The binder covers a largely helical patch near the C-terminus of PH0883, a SufBD family iron-sulfur cluster assembly protein from Pyrococcus horikoshii, together with neighbouring loops and the end of a strand. Methionine and alanine side chains lie here among charged and polar ones.

The target sequence is: MLLNGEDGSMTIKINHVKEYEALVEIYKKEGLDTSLFGNRIAAIIISGDKIIGLNSVPGVKIRGEEVENGVKADIEIADNVKLPFPIHLCTGYLRSEGYQKVIFNIKIGKNSIVKFTSHCIFPYAKDFSHEALTSIKVGENSWVSYEDEHIHGEGVRMISKTEIELNKNARYTGKFSLTKHRAKELKLEMIANLGERSVLELESKVKAVKDDSVEVREVAYLKGAYSRANLKSTVIAFDEARANVVNEAYGFGDYAKGHVECHEIVKGNADVQTVPLLRVKNDKAELTHEASIGRINEAQLMQLMAKGLTDEEATELIIRGLLGEY

The binder is a nanobody of 118 residues, with the starting sequence: EVQLVESGGGLVQPGGSLTLSCAASGFTFSKYTLGWYRQAPGKKRELVAGIVRGGSTVYMDSVEGRFTISRDNAKNSVYLQMNSLRAEDTAVYYCAAMIWYRKNFDYWGQGTLVTVSS

Modelled complex:
């Protein structure tokens, strides 16, 4: 147990130890990286409306406030910080029903290189609503990566809104994944403003099954000269699921370059719609769009199963073939 | 209430032939993809042949050219004609049905034994 969080050690309140240990066990069970709970990892660990773990490291200050139904956190990375380990954001809810709201305000200074690993952990949720508001401001010449993988129960309704501001020469790479667990109801919105020579790469992967409803909106405003954005959305939809994906790019800066890439794989009666919105506002800007729509073929699936694959293995192989090597 | 009932198994000499039949009831047969699986002792159950709703057929490599799967939607039946039988074809053969886009086969028969021996 860490008793002094001010020296870079993890602080755990005694009355939350069981919840903390439960989250670690879920990470183990799901194959997530448990070293993220180590003493050298800057982290905020949330369960419900409580902060159950908090650790800062040199160059990273994390402040959290417990509020009604959730947590607000401010995360500041100083100038000239190059972290050897990721910053861990763990948002847990271990009850079957309820509501949680989390607000993250993240500011990265100049000339810094940092990685965030984020997990939302809702394994027992049957009737649970989660709202996340995230603001990320990236200072000049800094490089941020943000990887977000979720563990959901069967009844999660999630609304997530992220705003990203990239200063001159800043780079942001974001990955969101919800493919191994039930989406149920998911609304994702990401809006990014790109400064001069900044680079944005966003990749979202969502699998929708049964009667799931998924909405994804990703927006890039290429305001600075030589700014670049690549938005990639992958939606795999089975059964009677519905998904709507809107990818927007606005080319304002001289020599701004944006690319929107949408990939859809459909099995069964699922309904997936993708809408690219590309607006060139500068005759020296270039915006492009690529889309692919694949439907799993019944005979092909059966042929792979006749070669010894399970239904799941054959389906996965077909998906990889349609999407390339992923 | 759903039933898949296999018949036609038995003892046969190498090089011989057998026809397996599977009679189905309790579901809308024409909406299902049908398959024949087999399982030898100590081995995994493996898909031998499949026939989709539109009539296209698939076969495992070791039986292609020797076995023929067919279906008769009017009789709610699926068949497996097995020719040029070999000792390695000895197994319990199961009839199976699935809605192709759902996970796993939905329904299975009880199995019928095929023994290929001198």
């Amino acid at each position: 147990m860490l008793l002094n969080g001010e020296d870079g050690s993890m602080t755990i309140k005694i009355n939350h130890v069981k919840e903390y240990e439960a989250l670690v066990e879920i990470y183990k069970k799901e194959g997530l990286d448990t070293s993220l709970f180590g003493n050298r990892i800057a982290a905020i660990i949330i369960s419900g409306d409580k902060i159950i773990g908090l650790n800062s490291v040199p160059g990273v200050k994390i402040r959290g406030e417990e509020v009604e139904n959730g947590v607000k956190a401010d995360i500041e990375i100083a100038d000239n910080v190059k972290l050897p380990f990721p910053i861990h954001l763990c948002t847990g809810y271990l009850r079957s029903e309820g509501y949680q709201k989390v607000i993250f305000n993240i500011k990265i200074g100049k000339n810094s290189i940092v990685k965030f690993t984020s997990h939302c952990i809702f394994p027992y949720a049957k009737d649970f609503s989660h709202e996340a508001l995230t603001s990320i401001k990236v200072g000049e010449n800094s490089w941020v990566s943000y990887e977000d993988e979720h563990i959901h129960g069967e009844g999660v309704r999630m609304i997530s809104k992220t705003e990203i501001e990239l200063n001159k020469n800043a780079r942001y790479t974001g990955k969101f994944s919800l493919t191994k667990h039930r989406a149920k109801e998911l609304k994702l919105e990401m809006i990014a403003n790109l400064g001069e020579r900044s680079v944005l790469e966003l990749e979202s992967k969502v699998k929708a099954v049964k009667d799931d409803s998924v909405e994804v909106r990703e927006v890039a405003y290429l305001k600075g000269a030589y700014s670049r954005a690549n938005l990639k959305s992958t939606v795999i939809a089975f059964d009677e699921a519905r998904a709507n994906v809107v990818n927007e790019a606005y080319g304002f800066g001289d020599y701004a370059k944006g690319h929107v890439e949408c990939h859809e794989i459909v099995k069964g009666n699922a309904d997936v719609q993708t809408v690219p919105l590309l607006r060139v506002k500068n005759d020296k800007a270039e915006l492009t769009h690529e889309a692919s729509i694949g439907r799993i073929n019944e005979a092909q699936l059966m042929q792979l199963m006749a070669k010894g694959l399970t239904d799941e293995e054959a389906t996965e192989l077909i998906i990889r073939g349609l999407l390339g090597e992923y | 209430e759903v039933q898949l009932v296999e018949s036609g198994g038995g003892l046969v000499q190498p090089g011989g032939s057998l026809t397996l039949s599977c009679a189905a009831s309790g579901f809308t047969f024409s909406k299902y993809t049908l398959g024949w699986y087999r399982q030898a002792p100590g081995k995994k159950r493996e898909l031998v042949a499949g026939i989709v709703r539109g009539g296209s057929t698939v076969y495992m490599d070791s039986v292609e050219g020797r076995f023929t799967i067919s279906r008769d939607n009017a009789k709610n039946s699926v068949y497996l004609q097995m020719n040029s039988l070999r000792a390695e074809d000895t197994a319990v053969y199961y009839c199976a049905a699935m809605i192709w886009y759902r996970k796993n086969f939905d329904y299975w028969g009880q199995g019928t034994l095929v023994t290929v021996s001198s």

Numbering is sequential along each chain and follows no antibody scheme, so every residue numbered above 118 belongs to the target. Statements about binding are predictions from modelled interfaces, with structures and outcomes alike computed rather than measured.

In the starting design, the binder's Thr33 in CDR1 and Val52 and Arg53 in CDR2 gather around the target's Glu298. Leu47, Val58 and Asp61 meet the helical stretch from Met302 to Lys307, while CDR3 reaches from the target's Asp239 and Lys267 to Asp311 and Glu312. Each variant is made from, and compared with, the best design so far, called the template.

The V52N/F105M variant is predicted to bind less strongly than the starting design. In the template, the binder's Val52 rests against the target's Glu298, and Phe105, in CDR3, against Met302. The variant cannot be placed reliably on the target, so its contacts are unknown. Asparagine makes a small hydrophobic side chain polar and methionine replaces a rigid ring with a flexible chain, and either could account for the loss.

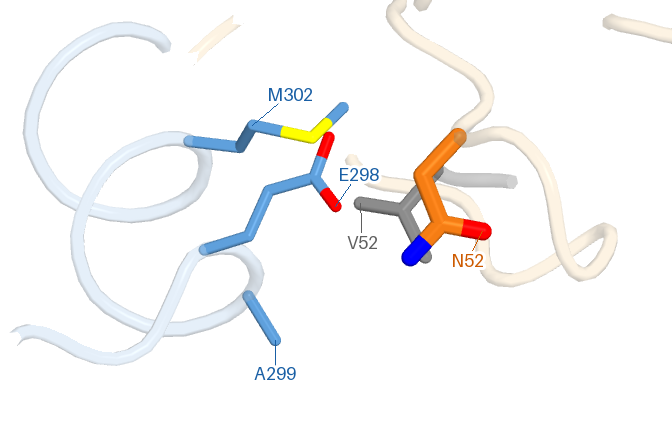
Close-up of V52N beside target residues Glu298, Ala299 and Met302, with the old side chain in gray, the new one in orange and the target's residues in blue. These views use one predicted model apiece and draw its polar contacts as dashes; the discussion ignores those that don't recur across predictions.

Relative to the template, V52S is predicted to make the nanobody a poorer binder. No dependable model of the complex emerges, but here the mutation stands alone. Serine lacks the methyl groups that valine can lay against the target's Glu298, which suggests that position 52 benefits from a branched side chain with some nonpolar surface, even beside a charged residue.

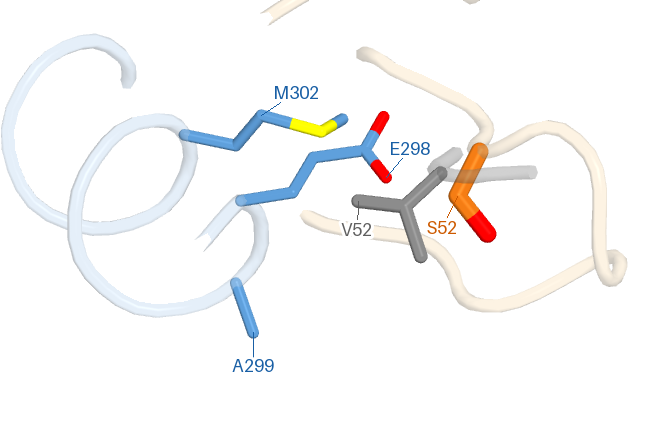
Close-up of V52S with target residues Glu298, Ala299 and Met302.

Adding V58Q to the binder is expected to leave binding about the same. At this CDR2 position, glutamine lies against the target's Met302 and Gln303 as valine does, its methylene groups plausibly supplying similar packing. Elsewhere, the binder's Thr33 loses touch with Met302 and Asp61 loses its salt bridge to Lys307, with no evident net cost. The mutation is not carried forward.

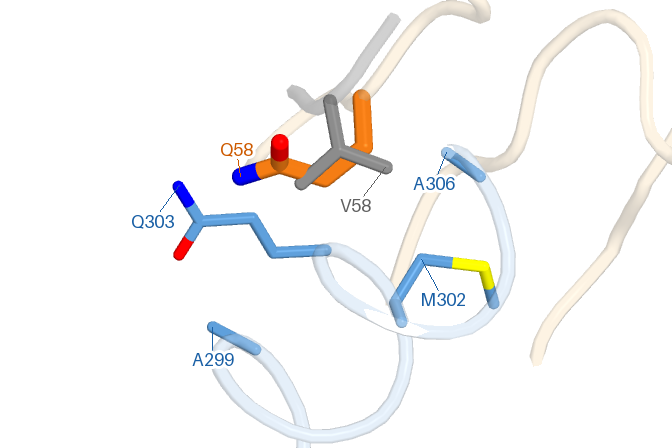
Close-up of V58Q with target residues Ala299, Met302, Gln303 and Ala306.

With V52T/S56T in place, the binder is expected to outperform the template. Thr52 keeps the contact with the target's Glu298 and also reaches Ala299. Ser56 has no stable partner, whereas Thr56 settles against that same alanine, and the binder's Arg53 gains a backbone hydrogen bond to Glu298. Threonine preserves valine's branched shape at position 52 and adds a methyl group at position 56, which may fit CDR2 more closely around the small alanine side chain. Neither mutation can be credited separately, and both pass into the new template.

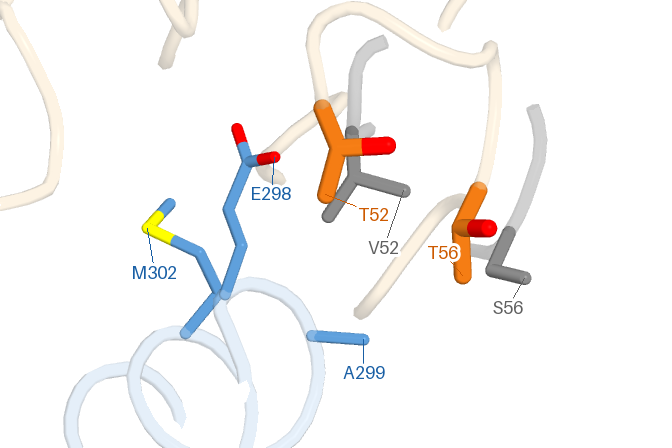
Close-up of V52T/S56T with target residues Glu298, Ala299 and Met302.

Carrying F105I, the binder is predicted to engage the target about as before. In the current template, Phe105 leans on the target's Met305, but the smaller isoleucine makes no lasting contact. Other parts of CDR3 adjust: Trp100 gains packing against the target's Leu301 and Tyr101 against Asn269, while Asn104 loses its backbone hydrogen bond to Asp311. These changes may offset one another, and the template keeps phenylalanine.

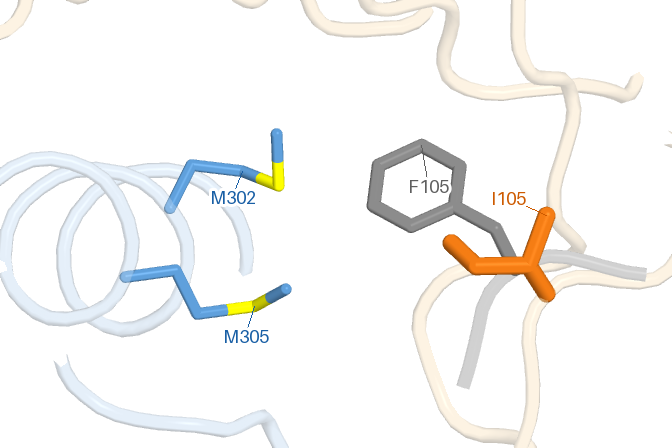
Close-up of F105I with target residues Met302 and Met305.

Following T56S/W100F, predicted binding is greatly reduced. In the template, Thr56 touches the target's Ala299, and Trp100 spreads across Lys267, Ile296, Asn297 and Glu298. The variant has no trustworthy bound arrangement to compare with this. Phenylalanine may be too small to span strand, loop and helix as the indole does, but the return to serine also removes a methyl group, so the loss cannot be assigned to position 100 alone.

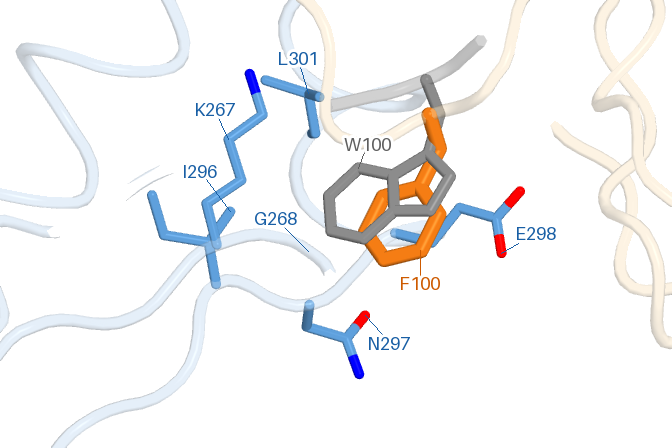
Close-up of W100F with target residues Lys267, Gly268, Ile296, Asn297, Glu298 and Leu301.

The T33V/T56S variant is expected to bind far less strongly than the template. The binder's Thr33 hydrogen-bonds to the target's Glu298 and sits against Met302. Valine has nearly the same shape but no hydroxyl, so it could leave the carboxylate short of a partner. This remains an inference, because the variant's position on the target is uncertain and T56S again accompanies the mutation. Both threonines stay.

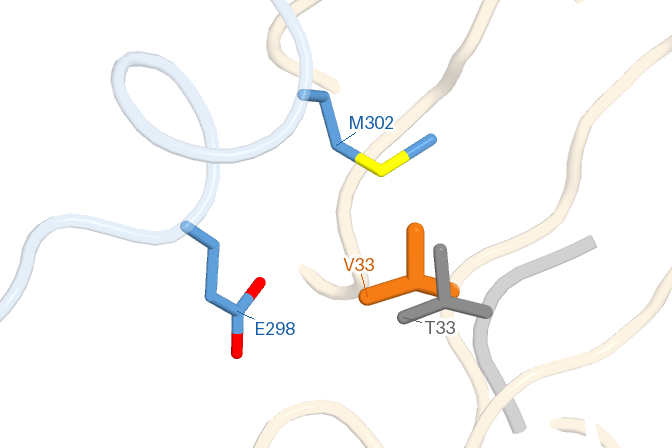
Close-up of T33V with target residues Glu298 and Met302.

Relative to the template, Y101D is predicted to make the nanobody a much poorer binder. Tyr101 lies over the target's Asp239, Lys267 and Gly268 and forms hydrogen bonds to Glu240 and Asn269. No reliable contacts can be assigned to the aspartate. It removes the aromatic surface and would bring a negative charge near Asp239 and Glu240, so lost packing and repulsion are both plausible causes.

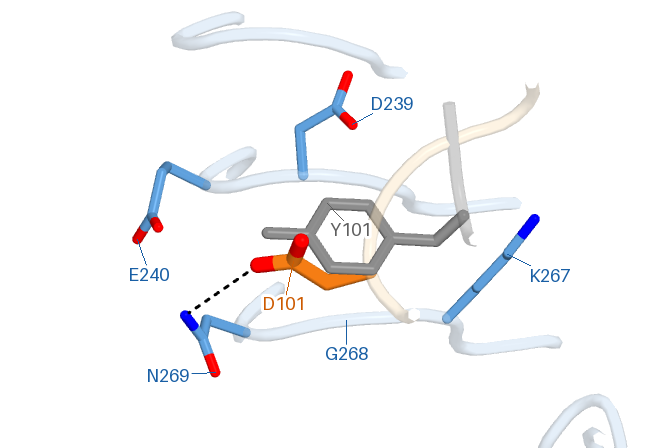
Close-up of Y101D with target residues Asp239, Glu240, Lys267, Gly268 and Asn269.

Adding F105W to the binder is expected to make binding tighter. Where phenylalanine meets only the target's Met305, tryptophan covers both Met302 and Met305, and the binder's Trp100 gains contact with Leu301. Flexible, polarizable methionines pack well on aromatic rings. Since isoleucine costs little here, the gain probably reflects the extra reach of the indole more than any strict need for a ring. This variant becomes the template.

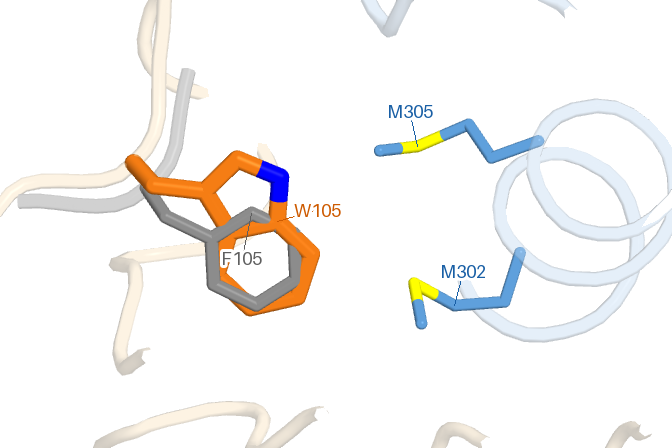
Close-up of F105W with target residues Met302 and Met305.

With M98Q in place, the binder is expected to underperform the template. Met98, in CDR3, only grazes the target's Met305 and Asp311, and glutamine is just as peripheral, although it also brushes Met302. The binder's Trp100 gains packing against Gly268 and Tyr101 against Glu240, but Arg53 loses its packing against Glu298, Val58 against Ala306 and Trp100 against Asn297. The contacts at position 98 itself do not explain the result, and the mutation is not retained.

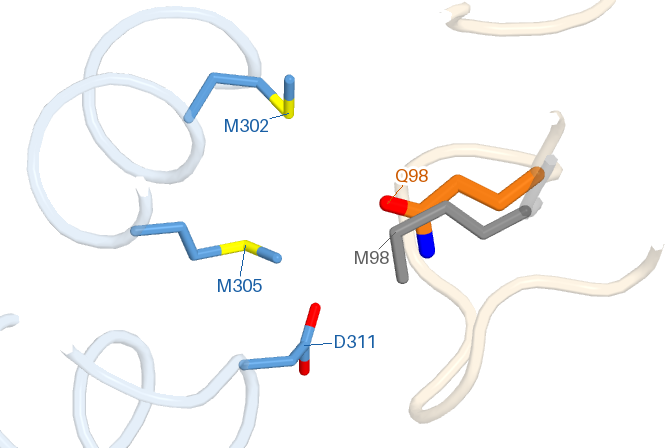
Close-up of M98Q with target residues Met302, Met305 and Asp311.

Carrying M98K, the binder is predicted to bind the target more readily. Lysine turns methionine's glancing approach to the target's Asp311 into a salt bridge. The binder's Asn104 gives up its backbone hydrogen bond to that aspartate, while Tyr101 gains one to Lys267. Because neither methionine nor neutral, polar glutamine engages Asp311 firmly, the likely advantage is a positive charge on a long side chain. M98K joins the template.

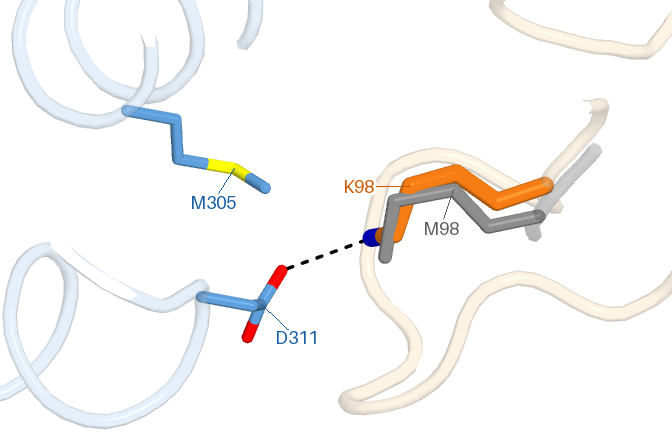
Close-up of M98K with target residues Met305 and Asp311.

Following R102H/W105M, computed binding is essentially unaltered. Arg102, in CDR3, only skims the target's Asp239 and Asp311, and histidine keeps a faint contact with the latter. Met105 does not maintain tryptophan's packing on Met302 and Met305, and the binder also loses the packing of Arg53 on Glu298 and of Val58 on Ala306. These losses leave the neutral outcome unexplained, and they caution against treating Trp105 as indispensable. The template is unchanged.

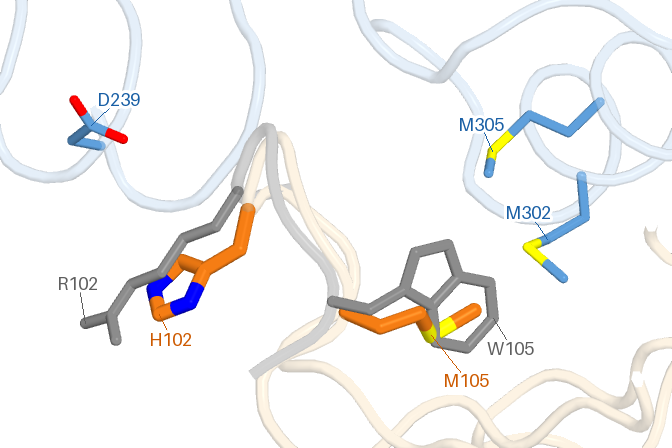
Close-up of R102H/W105M with target residues Asp239, Met302 and Met305.

The R53H/V58L variant is predicted to bind much less strongly than the template. The binder's Arg53 holds the target's Glu298 through a salt bridge, packing and a backbone hydrogen bond, while Val58 fits against Met302, Gln303 and Ala306. Histidine, shorter and mostly uncharged, is unlikely to keep the salt bridge, and leucine may fit the helix less well. The tolerance of glutamine at position 58 points towards R53H, but the mutations are not separated and the variant yields no convincing complex.

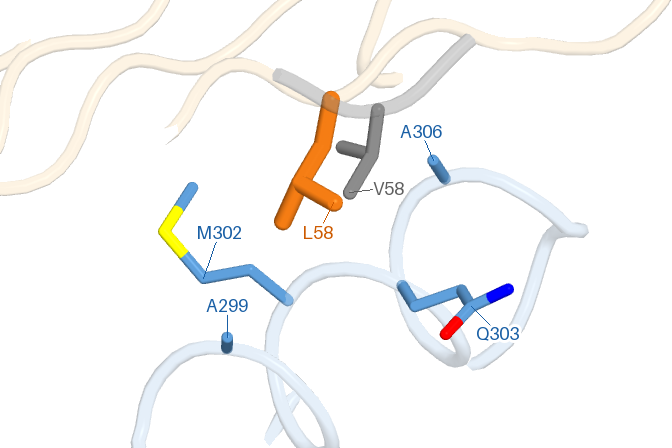
Close-up of V58L with target residues Ala299, Met302, Gln303 and Ala306.

Relative to the template, L34Y/Y101W is predicted to give a roughly equivalent binder. Leu34, in CDR1, has no persistent contact with the target, and tyrosine there scarcely reaches Met302. Trp101 retains the packing on the target's Asp239, Lys267 and Gly268 and the backbone hydrogen bond to Lys267, exchanging the hydrogen bond to Glu240 for packing. Taken with Y101D, this suggests that a broad aromatic surface matters more here than the tyrosine hydroxyl. Neither mutation is carried forward.

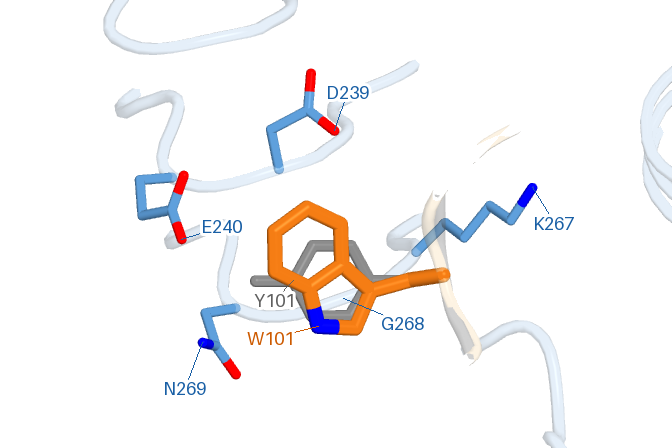
Close-up of Y101W with target residues Asp239, Glu240, Lys267, Gly268 and Asn269.

The best design of the series carries V52T/S56T/M98K/F105W. It is predicted to bind far better than the starting design, although confidence in its modelled interface is only moderate.

Its sequence is: EVQLVESGGGLVQPGGSLTLSCAASGFTFSKYTLGWYRQAPGKKRELVAGITRGGTTVYMDSVEGRFTISRDNAKNSVYLQMNSLRAEDTAVYYCAAKIWYRKNWDYWGQGTLVTVSS

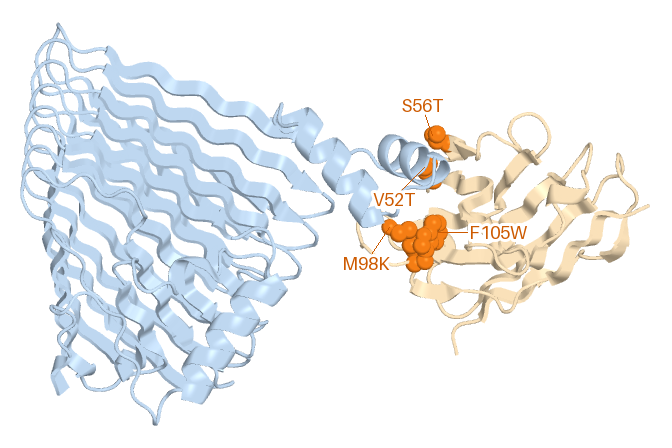
The whole final complex, with the target in pale blue, the binder in pale orange and the side chains that differ from the start as orange spheres.

The predictions favour a binder that meets the target's acidic residues with complementary groups and covers the nonpolar helical surface between them. Around the target's Glu298 and Ala299, this means a hydroxyl at binder position 33, arginine at 53, and small branched side chains at 52 and 56, with paired threonines faring best. Lysine is preferred at 98, opposite Asp311. Large aromatic residues suit CDR3: tryptophan at 100 between the target's Lys267 and Glu298, tyrosine or tryptophan at 101 beside Asp239 and Glu240, and, less strictly, tryptophan at 105 over Met302 and Met305. The binder's Leu47 and Val58 complete the packing along the helix, with glutamine tolerated at 58.

The predictions disfavour serine at 52, glutamine at 98 and especially aspartate at 101. Removing the hydroxyl at 33, replacing the arginine at 53 or shrinking the ring at 100 also appears best avoided, although each of these is seen only alongside another mutation.